# A nanobody against a loop and strand of a VOC domain protein

A tyrosine on a surface loop marked this site on the target, a VOC domain-containing protein from Myxococcia. Other aromatic side chains lay nearby, bordered by acidic ones.

Target sequence: MPISGYDHVALPAKNPEALIAFYKKLGMPILYEEQWRAGKLPAFAVQVGPHAKLNFHDPKLWQDAGFEARGPTAEPGCGDLCFVFDGTIEEAEALIRAAGAEIAYGPFDQPGGADAGRREGTSVYTRDPDGNLVELMTYPAVGRDSAMALLPREPKG

Starting nanobody (VHH): QVQLQESGGGLVQAGGSLRLSCTYSGQTSDIAVVGWFRQAPGKERETVATILMSKGGTQYADAVKGRFTISRDNAKDTVYLEMNSLKPEDTAVYYCASLLNGGRQGDYSNWGQGTQVTVSS

Backbone model:
Amino acid sequence: MPISGYDHVALPAKNPEALIAFYKKLGMPILYEEQWRAGKLPAFAVQVGPHAKLNFHDPKLWQDAGFEARGPTAEPGCGDLCFVFDGTIEEAEALIRAAGAEIAYGPFDQPGGADAGRREGTSVYTRDPDGNLVELMTYPAVGRDSAMALLPREPKG
Amino acid sequence: QVQLQESGGGLVQAGGSLRLSCTYSGQTSDIAVVGWFRQAPGKERETVATILMSKGGTQYADAVKGRFTISRDNAKDTVYLEMNSLKPEDTAVYYCASLLNGGRQGDYSNWGQGTQVTVSS
Repeated sequence: MPISGYDHVALPAKNPEALIAFYKKLGMPILYEEQWRAGKLPAFAVQVGPHAKLNFHDPKLWQDAGFEARGPTAEPGCGDLCFVFDGTIEEAEALIRAAGAEIAYGPFDQPGGADAGRREGTSVYTRDPDGNLVELMTYPAVGRDSAMALLPREPKG
Repeated sequence: QVQLQESGGGLVQAGGSLRLSCTYSGQTSDIAVVGWFRQAPGKERETVATILMSKGGTQYADAVKGRFTISRDNAKDTVYLEMNSLKPEDTAVYYCASLLNGGRQGDYSNWGQGTQVTVSS
């Protein structure tokens, strides 16, 4: 299929410093942080696995009336995001609490994107500092490597 | 304000089935999660099953997994608990409760009056 994967989505940020700290505590690398801090790039990103990222537009960018390369109705906190978690649901809950956040809902068993929406996962929800809904989903029936085995992998060649 | 009312309890033989209903009213757009809980005499109240109202995700206590099913019917403002293969240990007062948007996990703020389920051997 010509469209083979997610590369990135973008959200407007309200609290860049708090967002960076939160996603670092979840163990997710921050991209372009030095350029953002230097004022050379009005955006930063969160790495999501090996092949995707979540872009955040700095307030100076998305509030600029001349910047049209965004969702025109997007507001900070509009995100409803789900990340695949490699581990158990109890470990996902512990990571959220270690990041200084609270569990908003869960755990729940429900379908994610795996196996064309047919595979049920277990997920738990929190909110990032901008109020975006953040879901961590693990696929049960997998050991330490099994959640990764359910995820789409980049085909070789 | 959210109000909840249980119905469908009763006396049933072991191995039988019942379906409980939890009808909710008031500011129902504020409901994030509906849960079924139970309390047997002399025991602490325990979670039986919960449902995420937005996406339909479910959670079950181990003791009821495979025997009980929680579901919702948004057209009737009702959450059901289908109870199959009932055991004497399932005898309890069953309550439904709601967790509102913005609430903390476990902070169920609105409770029904309860409905008795009695499973005879």

Numbering ran sequentially along each chain, without an antibody scheme. In the starting model, binder A32 rested against that tyrosine, target Y105, while CDR2 met the strand carrying target F108 and D109, and CDR3 reached target E102, I103 and G106. All structures and outcomes were computed, and none was measured in a laboratory. Each mutant was compared with the parent, the best design up to that point.

## The strand edge

Following T58Y and L100R in the binder, predicted binding was enhanced. In CDR2, Y58 kept threonine's backbone hydrogen bond to target D109, added packing against D109 and E120, and hydrogen-bonded to E120. Position 100 in CDR3 made no lasting contact before or after. The pose shifted, bringing binder K55 against target Y125, while binder Q59 and R104 lost their packing on P107 and E102. The tyrosine offered a plausible explanation, but the mutations were not separated. Both were carried forward.

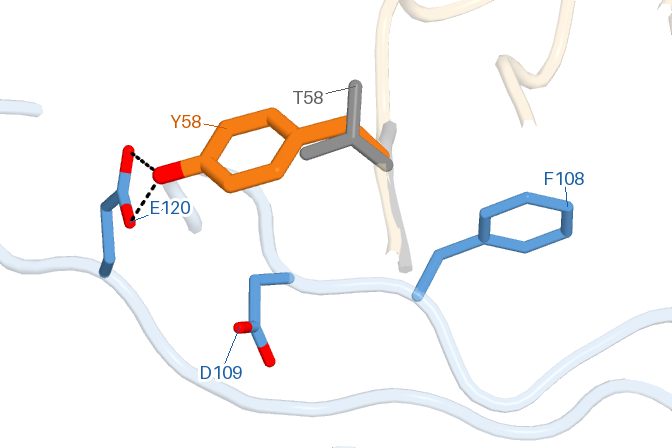
T58Y beside target F108, D109 and E120, with the old side chain gray, the new one orange and target residues blue. Only one of the repeated predictions is pictured each time, with dashes for its possible hydrogen bonds; some don't hold up in repeat predictions, and the text doesn't count them.

## Around the aromatic patch

The CDR1 mutation A32Q weakened predicted binding. Glutamine still lay against target Y105, as alanine had, but the pose moved, suggesting that the longer side chain fitted only by displacing the binder.

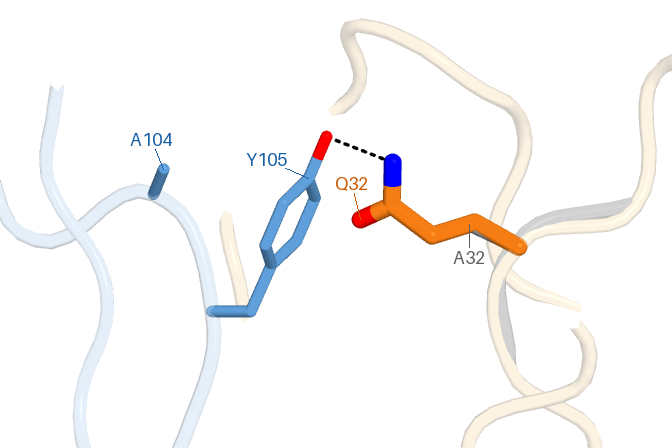
A32Q near target A104 and Y105, with the old binder laid onto the new pose.

With L99K in CDR3, the modelled association seemed to deteriorate. Leucine had packed against target Y105, whereas lysine only grazed A104 and Y105. Binder V33 gained contact with that tyrosine and binder Q105 lost it. A flexible, charged side chain probably covered the ring less well than a compact, nonpolar one.

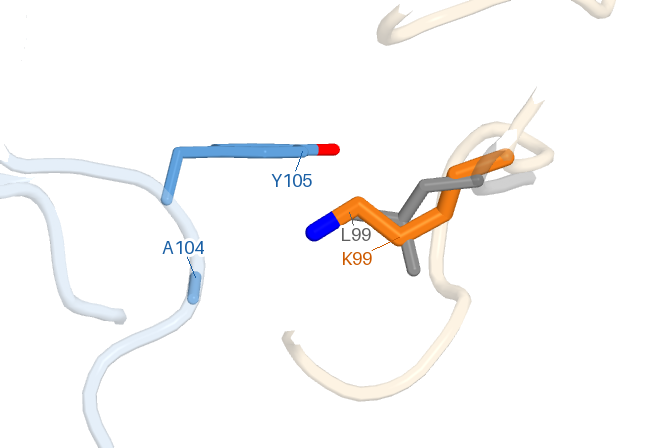
L99K beside target A104 and Y105.

Following L52H and K55Q in CDR2, predicted binding was greatly reduced. L52 had nestled among target Y105, F108 and Y125, while K55 had formed salt bridges with D80 and E135 and leaned on Y125. The mutant could not be placed reliably. Polarity in the aromatic patch, loss of the positive charge, or both could have been responsible.

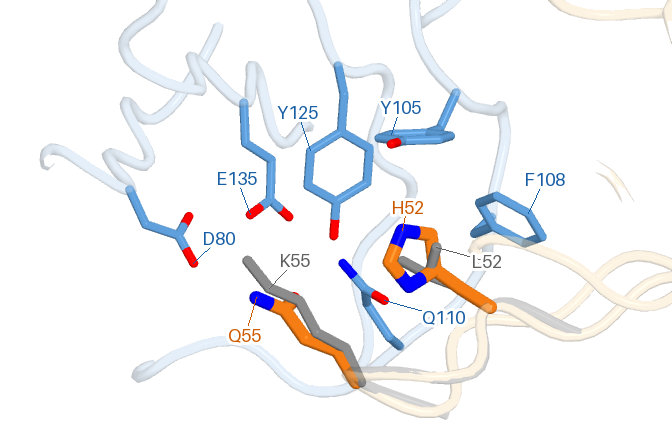
L52H and K55Q laid onto the parent's pose, with target D80, Y105, F108, Q110, Y125 and E135.

The CDR1 mutation A32K sharply weakened predicted binding. Alanine had fitted against target Y105, but lysine left no dependable model of the complex. Together with A32Q, this suggested limited room for a long, polar side chain, with charge perhaps adding to the cost.

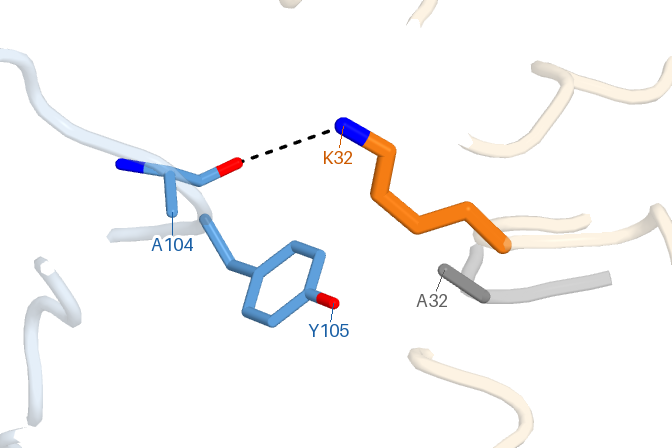
A32K next to target A104 and Y105.

## The acidic border and target F108

With Y58I in CDR2, the computed association appeared to worsen. The backbone hydrogen bond to target D109 survived, but the packing on D109 and E120 and the hydrogen bond to E120 disappeared. Binder G57 gained a backbone hydrogen bond to target Q110. A short, branched side chain may have suited this acidic spot less well than a longer one with a polar tip.

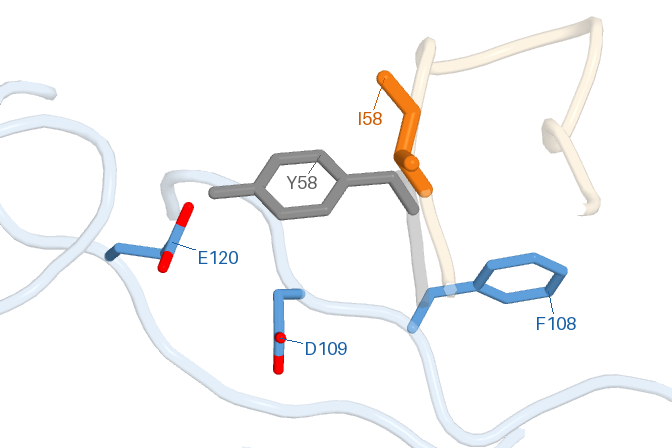
Y58I with target F108, D109 and E120.

Following K55F in CDR2, predicted binding was reduced. The salt bridges to target D80 and E135 and the packing on Y125 were lost, and in a shifted pose phenylalanine merely brushed Q110 and P111. A neutral ring apparently could not replace a positive charge facing carboxylates.

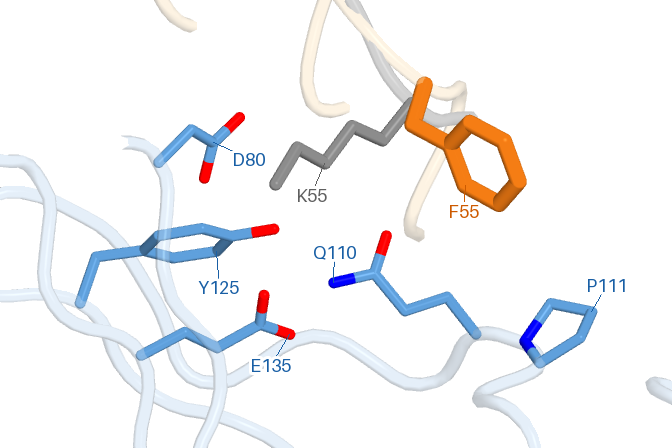
K55F among target D80, Q110, P111, Y125 and E135.

The enlargement V33F in CDR1 severely weakened predicted binding. Valine had sat against target F108, and no trustworthy pose emerged with phenylalanine. Aromatic rings can stack favorably, but here there was probably too little space for another.

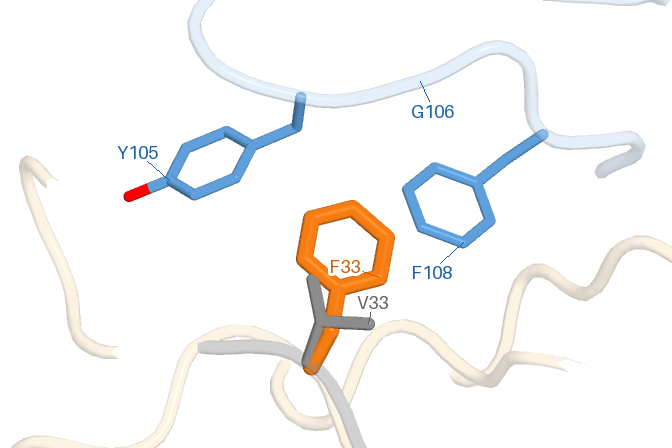
V33F laid onto the parent's pose, near target Y105, G106 and F108.

With Y58T and D107E in the binder, the modelled association seemed to decline. The restored threonine kept only the backbone hydrogen bond to target D109, and the pose shifted. Binder position 107 had no persistent contact with either side chain. The result echoed Y58I, although an indirect effect of D107E could not be excluded.

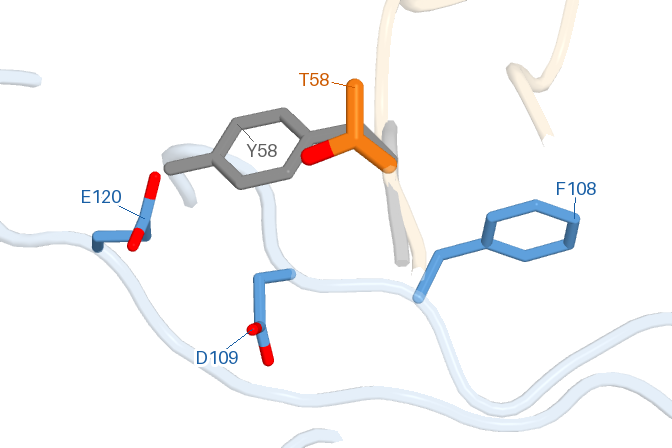
Y58T beside target F108, D109 and E120.

## Where CDR2 and CDR3 met the target

Following K55F and Q105Y in the binder, predicted binding fell steeply. K55 had paired with target D80 and E135, while binder Q105 had packed against target Y105 and G106 and hydrogen-bonded to the G106 backbone. No reliable arrangement was found for the mutant. Because K55F alone had cost less, the bulky ring at binder position 105 probably added harm, at least in this combination.

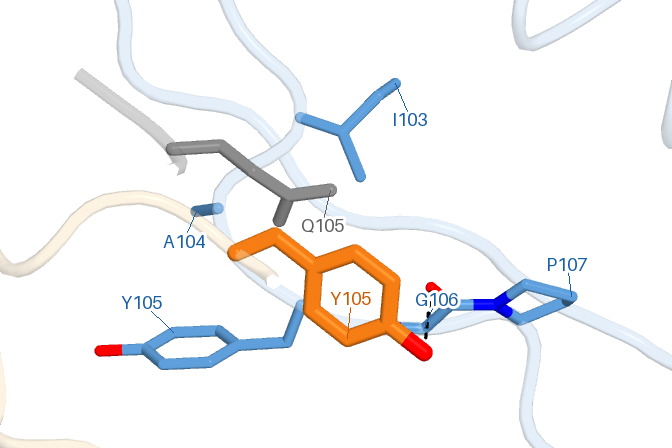
Binder Q105Y beside target I103, A104, Y105, G106 and P107.

The CDR3 mutation G102R left predicted binding about as it was. Glycine had only skimmed target Y105, whereas arginine packed against target R127, bringing like charges together. Binder N101 gained a backbone hydrogen bond to target Y105, and binder K55 lost its packing on Y125. Gains and costs may have cancelled, and the parent was retained.

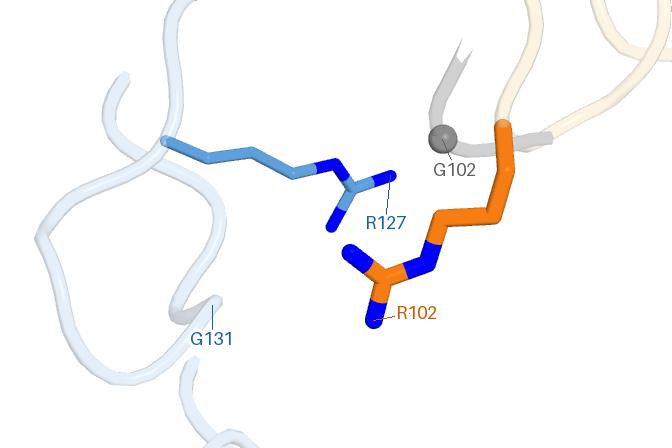
G102R with target R127 and G131.

With L52G in CDR2, the computed association appeared to deteriorate drastically. Glycine removed the side chain that had spanned target Y105, F108 and Y125, and the binder's placement became uncertain. This single mutation showed that L52 mattered in its own right, presumably by filling the aromatic patch, though glycine may also have loosened the loop.

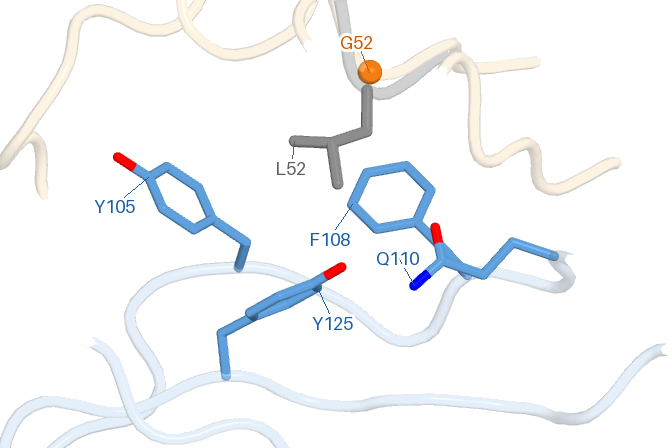
L52G laid onto the parent's pose, with target Y105, F108, Q110 and Y125.

Following G57L in CDR2, predicted binding was greatly diminished. Glycine had made only glancing contact with target F108, D109 and Q110, yet leucine gave no credible pose. Glycine may have allowed a close approach to the strand, or a backbone conformation that leucine could not easily adopt.

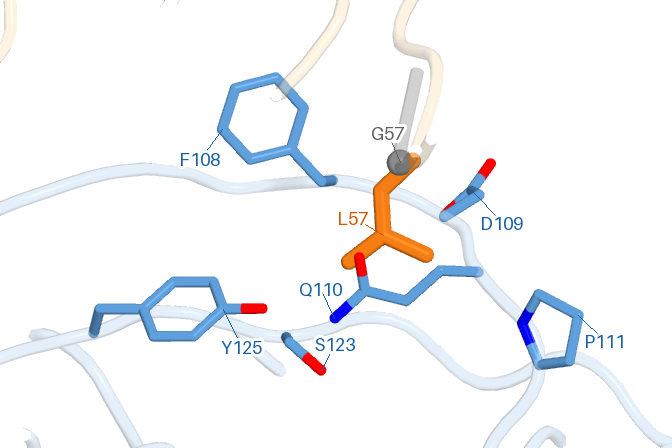
G57L laid onto the parent's pose, with target F108, D109, Q110, P111, S123 and Y125.

## The charged flanks

The CDR3 mutation Q105R strengthened predicted binding. Arginine kept glutamine's hydrogen bond to the target G106 backbone and packed against I103 in place of Y105 and G106. It added a salt bridge to E93 on a target helix and backbone hydrogen bonds with I103 and A104. As the pose shifted, binder V33 met target Y105, binder Q59 met P107, and binder G102 made a backbone hydrogen bond to Y105, while binder K55 lost its packing on Y125. The gains apparently outweighed the nearby positive charge of target R97, and this mutant became the parent.

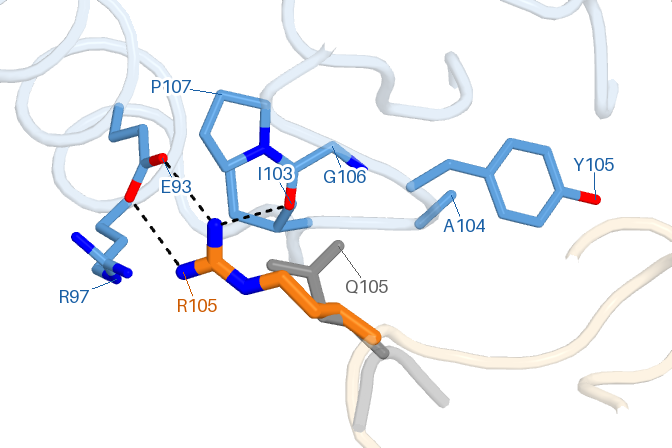
Binder Q105R with target E93, R97, I103, A104, Y105, G106 and P107.

With R104L in CDR3, the modelled association seemed to improve. Arginine had both packed against target E102 and formed a salt bridge with it, and leucine kept only the packing. The contacts did not explain the gain, although exposed salt bridges often contribute little because water competes for the charges. R104L was carried forward.

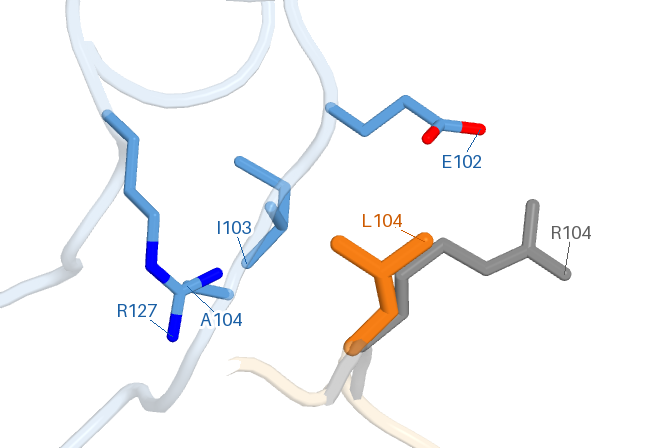
Binder R104L near target E102, I103, A104 and R127.

Following Y58K in CDR2, predicted binding was essentially unaltered. Lysine kept the backbone hydrogen bond to target D109 but lost tyrosine's side-chain contacts with D109 and E120. Isoleucine and threonine had lost the same contacts in an earlier parent and fared worse, so those contacts alone could not explain the pattern. Lysine may have compensated through diffuse attraction to the acids, or the altered CDR3 may have made this position less critical. Y58 was retained.

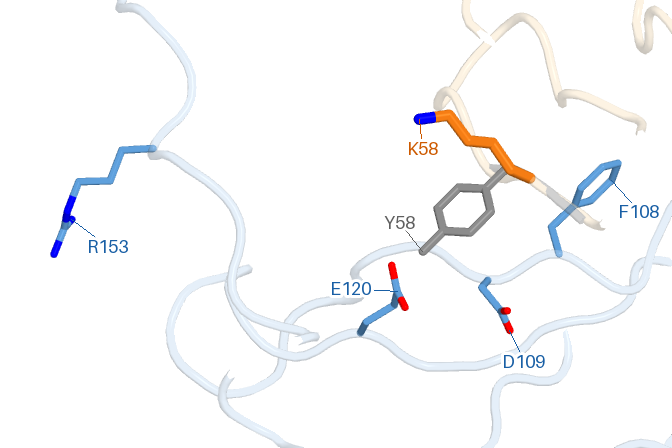
Y58K with target F108, D109, E120 and R153.

## The whole interface

The best design carried T58Y, L100R, R104L and Q105R. It was predicted to bind far better than the starting nanobody, with a confidently modelled interface.

Final sequence: QVQLQESGGGLVQAGGSLRLSCTYSGQTSDIAVVGWFRQAPGKERETVATILMSKGGYQYADAVKGRFTISRDNAKDTVYLEMNSLKPEDTAVYYCASLRNGGLRGDYSNWGQGTQVTVSS

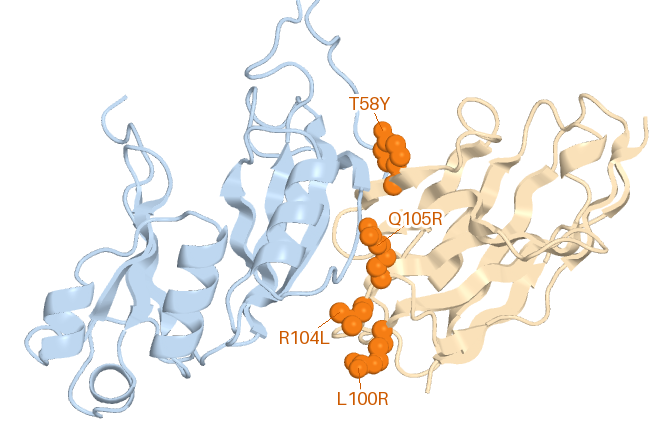
The final complex, with the target pale blue, the binder pale orange and side chains that differ from the start as orange spheres.

At the center of the site, the predictions favored modest nonpolar side chains against target Y105, F108 and Y125: alanine at binder position 32, valine at 33, and leucine at 52 and 99. Around them, they favored positive charges that could reach target acids. In the final model, binder K55 paired with E135 and hydrogen-bonded to Y125, while binder R105 paired with E93 and bonded along the target loop's backbone. Position 58 held the D109 backbone with every residue tried and did best with a long, polar-tipped side chain, tyrosine or lysine. Not every acid needed a charged partner, since leucine was preferred at binder position 104 beside E102.

The predictions argued against adding bulk at binder positions 32, 33 or 57, putting lysine against target Y105, stripping away the side chain of L52, or removing the charge of K55.